Client: An arginine sits on a helix beside the strands of this site. My target is an antibiotic biosynthesis monooxygenase from Cobetia: MIWVVATVTAKQGHGKDVFNELCAVAPTVREEDGCHAYHPCLDSERVASKDNEARPDTITVVEAWESHDALQAHRETEHMQRFRDNAGEWITDGDIRILSPAG

My starting nanobody is: QVQLVESGGGLAKPGGSLRLSCVATGTISLSDNVGWYRQAPGKDRELVAEIRLFLIINYADSVKGRFTISRDDAKNAVYLQMSDLKSEDTAVYYCNIASKRYRGGTVERTDYWGQGTRVTVSS

Consultant: That is the target's Arg75, numbering each chain sequentially rather than by an antibody scheme. Every complex we discuss is a model, and every binding outcome is a prediction from it, not a measurement.

Client: My swaps are all in the nanobody. What about aspartate in place of Leu55, in CDR2?

Consultant: Predicted binding is improved. Leucine only rests against target Arg75 and Arg84, whereas aspartate forms salt bridges with both, probably explaining the gain. The binder's Ser31 and Phe54 also gain hydrogen bonds. This becomes the working design.

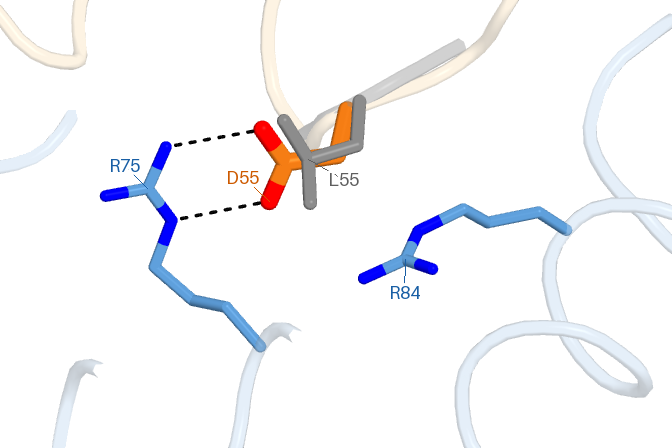
Aspartate replacing Leu55 near Arg75 and Arg84, with the old side chain gray, the new orange and target residues blue. Each close-up shows one of several predicted models, with close polar atoms joined by dashes; some don't hold up in repeat predictions, and the text doesn't count them.

Client: Tyrosine in place of Asp55?

Consultant: It scores below the working design. The ring lies against both target arginines but cannot pair with their charges. Aspartate stays.

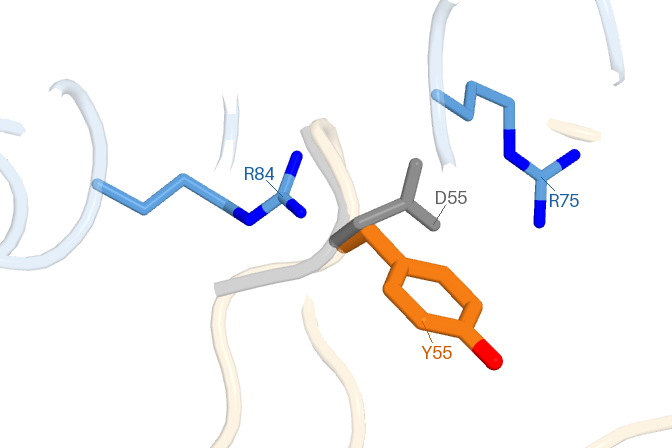
Tyrosine replacing Asp55, with target Arg75 and Arg84.

Client: Histidine in place of Leu30, in CDR1?

Consultant: That candidate is predicted to bind worse. Leucine nestles against target Arg75, Ile96 and Ile98; the more polar histidine finds no lasting contact, and Asp55 loses its salt bridge to target Arg84.

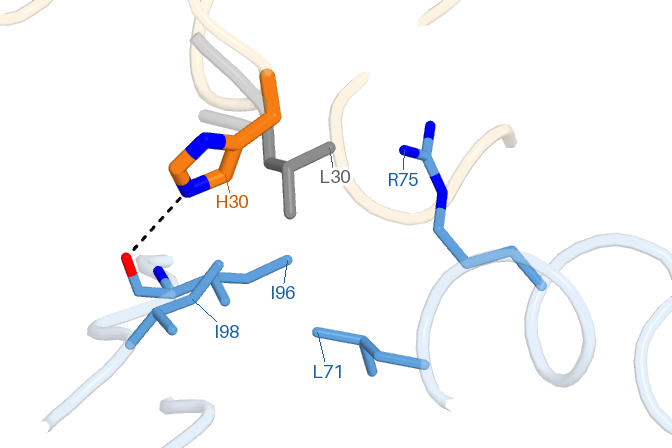
Histidine replacing Leu30, with target Arg75, Ile96 and Ile98.

Client: Leucine in place of Arg52, glutamate in place of Asp55 and valine in place of Ile56, all in CDR2?

Consultant: Predicted binding is greatly reduced. The original residues reach the target's Ile91 backbone, both arginines and Gly88. The model cannot place this candidate reliably, so I can neither describe new contacts nor blame one swap.

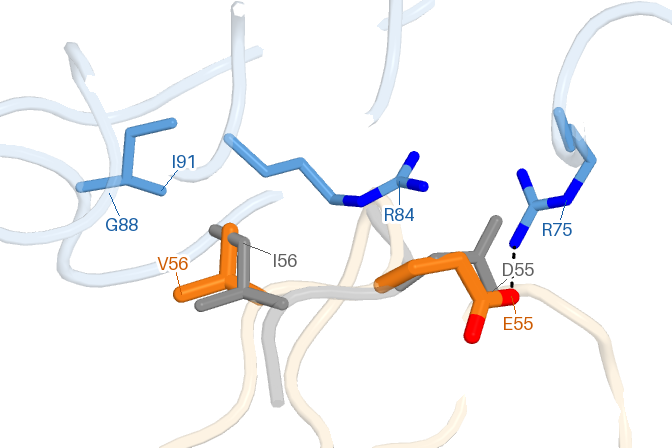
Glutamate replacing Asp55 and valine replacing Ile56, with target Arg75, Arg84, Gly88 and Ile91.

Client: Glycine in place of Asp55, leucine in place of Ile56 and, in CDR3, glutamate in place of Arg109?

Consultant: This is far less likely to bind, by the model. Leucine keeps isoleucine's contacts, but glycine gives up both salt bridges, and glutamate loses the one Arg109 makes with target Asp93. Lost charge pairing is a plausible cause, though the swaps aren't separated.

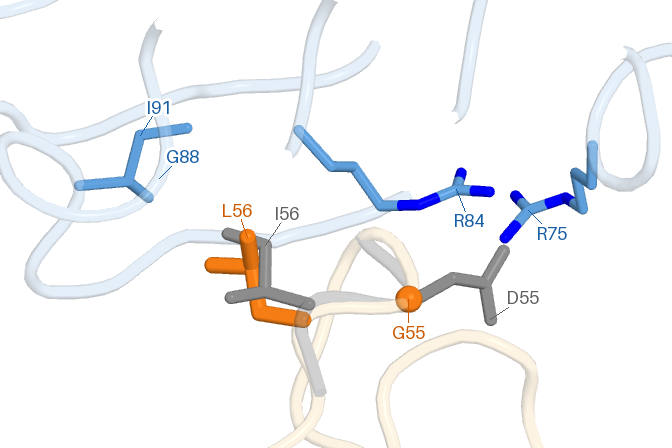
Glycine replacing Asp55 and leucine replacing Ile56, with target Arg75, Arg84, Gly88 and Ile91.

Client: Alanine in place of Ser31, tryptophan in place of Arg52 and proline in place of Arg109?

Consultant: Together they score below the working design. Hydrogen bonds from positions 31 and 52 to the backbone of target Ile96 and Ile91 disappear, as do the salt bridges from Arg109 and Lys100 to target Asp93. New backbone bonds from the binder's Arg103 apparently don't compensate.

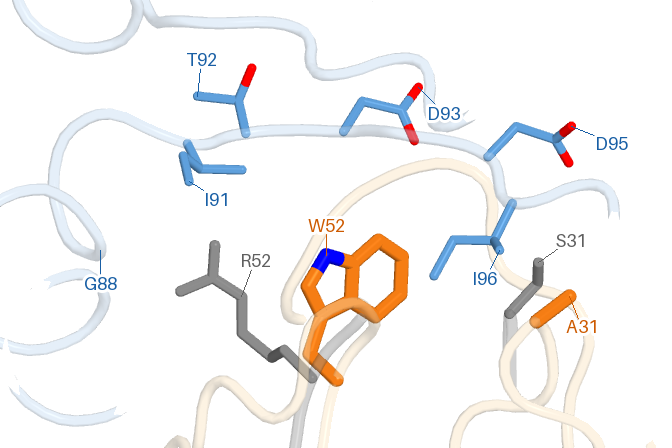
Alanine replacing Ser31 and tryptophan replacing Arg52, with target Ile91, Asp93 and Ile96.

Client: Asparagine in place of Ser31, in CDR1?

Consultant: It is predicted to bind better. Asparagine keeps the hydrogen bond to target Ile96's backbone and also packs against that residue, which suggests a snugger fit. Asn31 joins the working design.

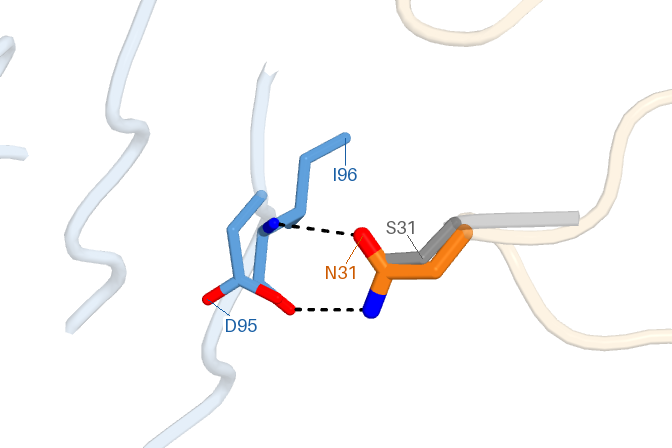
Asparagine replacing Ser31, with target Asp95 and Ile96.

Client: Arginine in place of Tyr102, in CDR3?

Consultant: Predicted binding is essentially unchanged. Tyrosine hydrogen-bonds to target Asp95 and leans on target Arg97. Arginine makes a salt bridge with the former but brings positive charge near the latter, so the effects may cancel. Tyrosine stays.

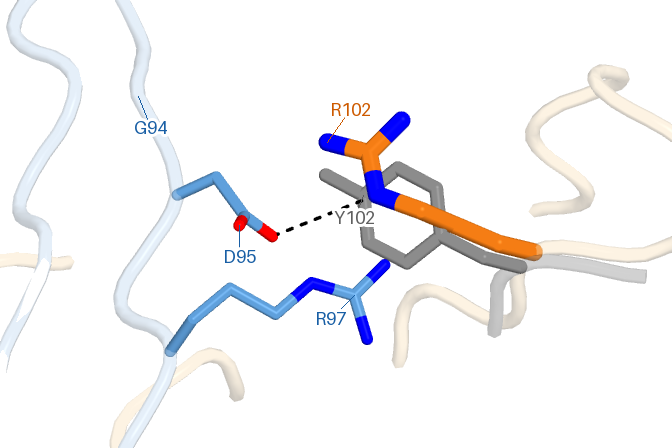
Arginine replacing Tyr102, with target Asp95 and Arg97.

Client: Serine in place of Gly105, also in CDR3?

Consultant: The two score about level. Neither residue has a persistent contact with the target, and glycine stays.

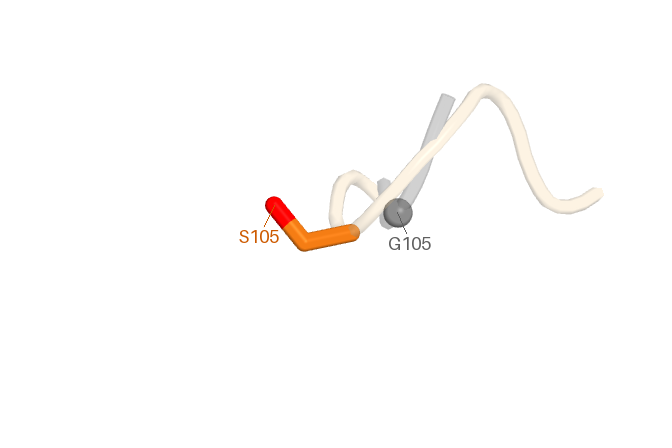
Serine replacing Gly105, with no target residue close enough to draw.

Client: Tyrosine in place of Leu53, in CDR2?

Consultant: Predicted binding is reduced. Leucine sits on target Gly94 and Ile96. Tyrosine spreads from target Ile91 to Gly94 and hydrogen-bonds to the Thr92 backbone, but leaves Ile96, while the binder's Arg52 loses its backbone bond. Broader contact seems a poor trade for those.

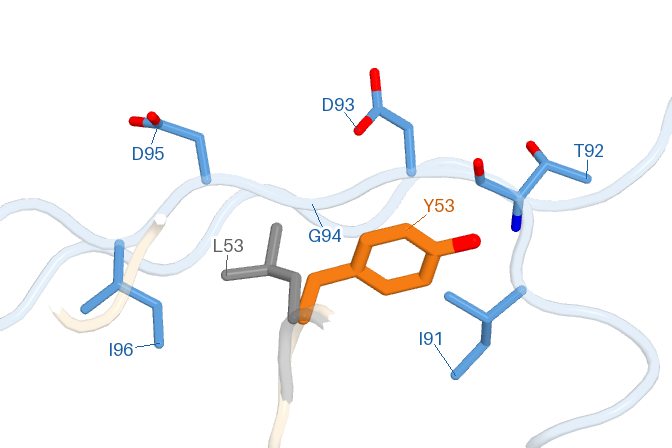
Tyrosine replacing Leu53, with target Ile91, Thr92, Gly94 and Ile96.

Client: Histidine in place of Asp55?

Consultant: The model makes this less likely to bind. Histidine touches target Arg84, but both salt bridges go, again pointing to a need for negative charge.

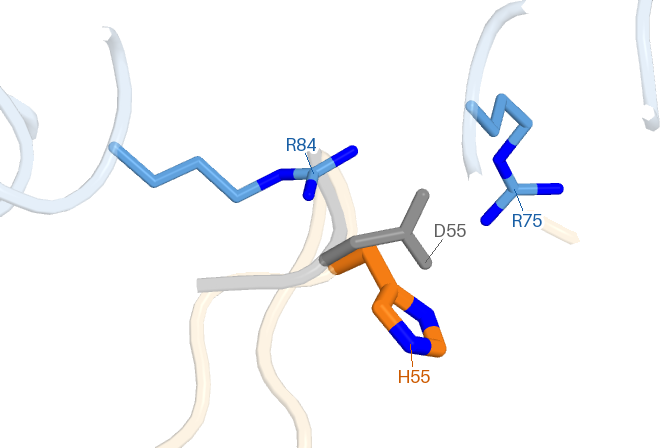
Histidine replacing Asp55, with target Arg75 and Arg84.

Client: Isoleucine in place of Leu53, lysine in place of Ile57 and arginine in place of Tyr102?

Consultant: This candidate scores above the working design and replaces it, with all three swaps. Isoleucine keeps target Gly94 and Ile96 and adds Asp95. Position 57 has no stable target contact either way, and Arg102 here has none, giving up tyrosine's. Isoleucine's fit may help, but no swap can be credited alone.

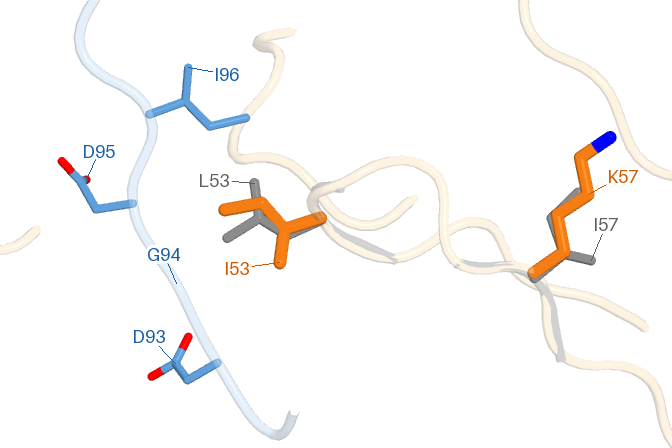
Isoleucine replacing Leu53 and lysine replacing Ile57, with target Gly94, Asp95 and Ile96.

Client: Lysine in place of Asn31, serine in place of Asp55 and phenylalanine in place of Arg102?

Consultant: It is predicted to bind much worse. Lysine leaves target Ile96 for a salt bridge with Asp95, close to the like-charged Arg97. Serine loses both of aspartate's salt bridges, and the framework's Asp73 loses its own to target Arg75. Phenylalanine's new contact with target Asp95 seems little recompense.

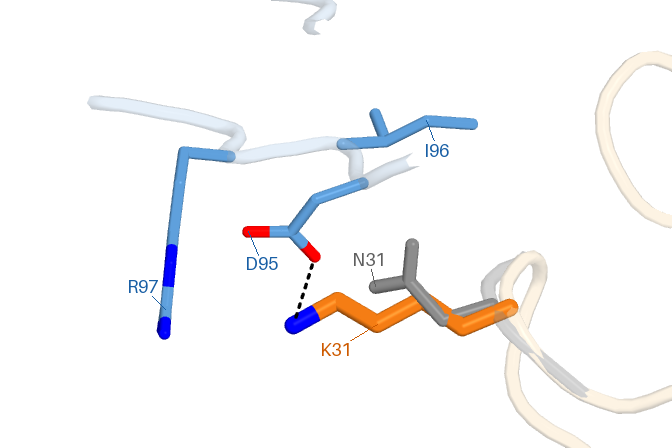
Lysine replacing Asn31, with target Asp95, Ile96 and Arg97.

Client: Histidine in place of Phe54, in CDR2?

Consultant: Predicted binding is reduced. Phenylalanine fits among target Val8, Ile91, Gly94 and Ile96. Histidine hydrogen-bonds to target Thr7's backbone but loses Ile91 and Gly94. This greasy patch probably prefers the larger, nonpolar ring.

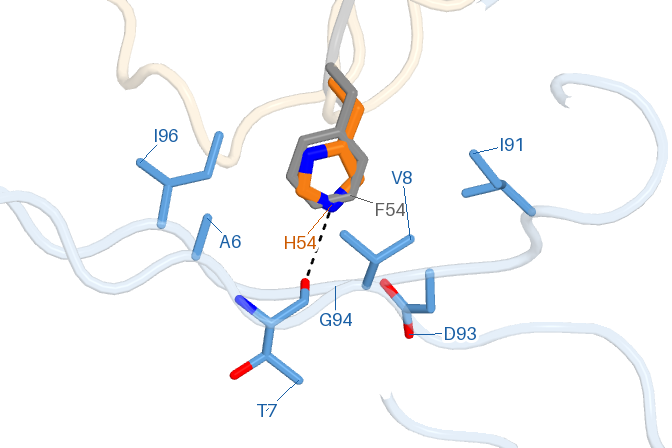
Histidine replacing Phe54, with target Thr7, Val8, Ile91, Gly94 and Ile96.

Client: Methionine in place of Leu30, tryptophan in place of Arg52 and valine in place of Ile56?

Consultant: That scores below the working design. Methionine exchanges target Ile98 for Leu71, tryptophan rests on target Thr92 without arginine's backbone bonds, and the shorter valine no longer reaches target Ile91. Any of these could contribute.

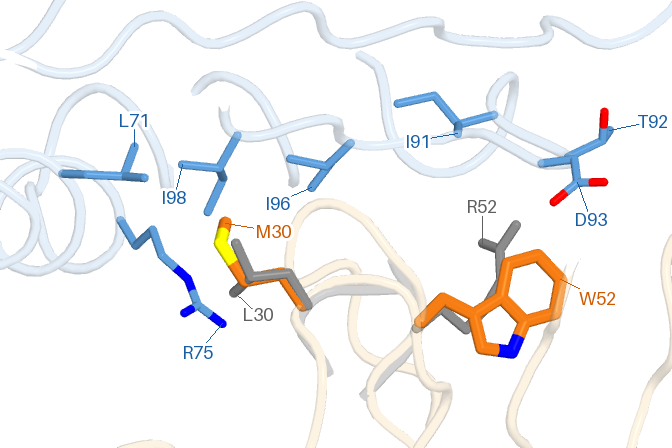
Methionine replacing Leu30 and tryptophan replacing Arg52, with target Leu71, Ile91, Thr92 and Ile98.

Client: Serine in place of Asn31?

Consultant: Going back is predicted to bind worse. The hydrogen bond to target Ile96 survives but the packing doesn't, mirroring the earlier comparison.

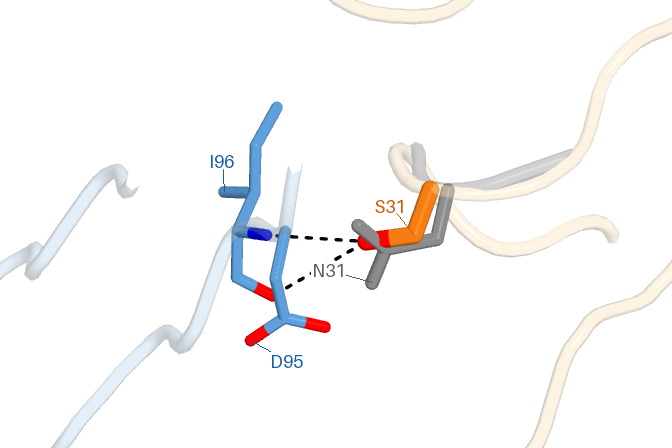
Serine replacing Asn31, with target Asp95 and Ile96.

Client: Arginine in place of Leu30?

Consultant: By the model, it is less likely to bind. Arginine hydrogen-bonds to target Gln72 but abandons Ile96 and Ile98 and puts positive charge beside Arg75, which loses its salt bridge with the binder's Asp73. Repulsion and lost hydrophobic contact probably both count.

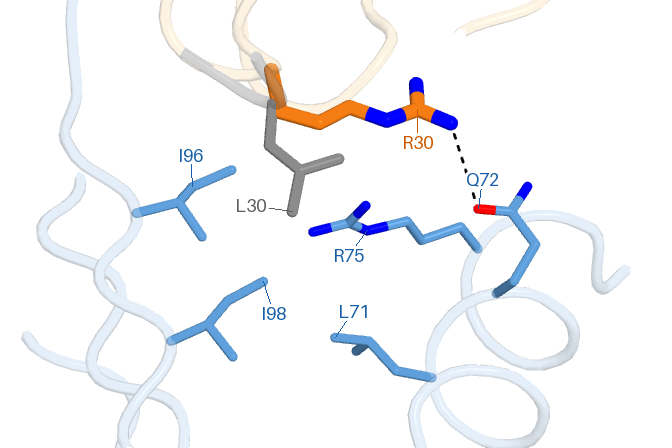
Arginine replacing Leu30, with target Gln72, Arg75, Ile96 and Ile98.

Client: Lysine in place of Leu30, leucine in place of Phe54 and glycine in place of Arg102?

Consultant: Predicted binding is sharply reduced. Lysine also sets its charge near target Arg75 and loses Ile96, while leucine covers phenylalanine's patch except for target Gly94. Position 102 holds no contact before or after, so I suspect the other swaps, without being able to separate them.

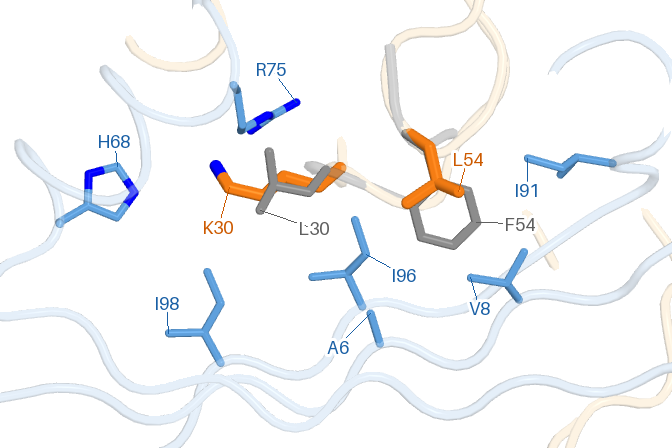
Lysine replacing Leu30 and leucine replacing Phe54, with target Val8, Arg75, Ile91 and Ile96.

Client: Tyrosine in place of Asn31?

Consultant: It scores far below the working design. Like asparagine, tyrosine packs against target Ile96 and hydrogen-bonds to its backbone, so the contacts don't explain the drop.

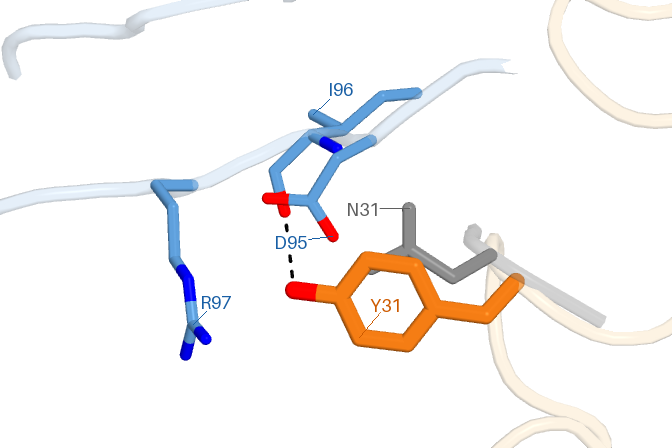
Tyrosine replacing Asn31, with target Asp95, Ile96 and Arg97.

Client: Which design comes out best overall?

Consultant: The working design, carrying Asn31, Ile53, Asp55, Lys57 and Arg102. It is predicted to bind far better than the start, with a confidently modelled interface: QVQLVESGGGLAKPGGSLRLSCVATGTISLNDNVGWYRQAPGKDRELVAEIRIFDIKNYADSVKGRFTISRDDAKNAVYLQMSDLKSEDTAVYYCNIASKRRRGGTVERTDYWGQGTRVTVSS

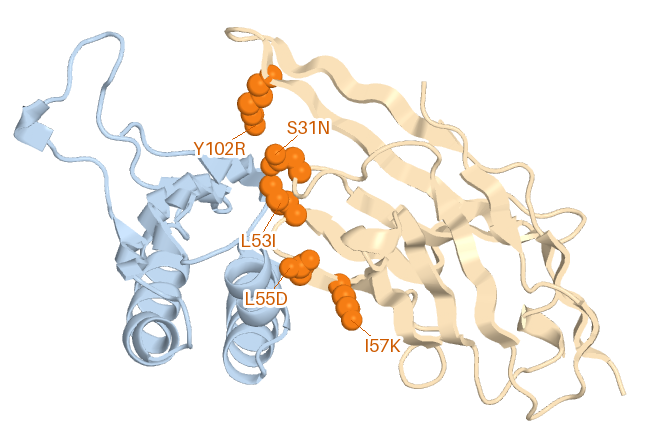
The final complex, with the target pale blue, the binder pale orange and side chains differing from the start as orange spheres.

Client: So what does this target want from a binder?

Consultant: The predictions favor a hydrophobic core flanked by matched charges. Binder position 55 wants aspartate, between target Arg75 and Arg84. Phe54 covers the patch around target Val8, Ile91 and Ile96, while Leu30, Ile53 and Ile56 supply aliphatic packing around it. Position 31 does best with asparagine, which both packs against target Ile96 and bonds to its backbone.

The favored design also keeps Arg52 bonded to the backbone of target Ile91 and Thr92, Lys100 paired with target Asp93, and Asp73 with target Arg75, though none is changed alone. Positions 102 and 105 look more tolerant.

The predictions argue against uncharged residues at 55, histidine or positive charge at 30, histidine at 54, and tyrosine at 31 or 53. A new hydrogen bond does not appear to repay the loss of hydrophobic packing here.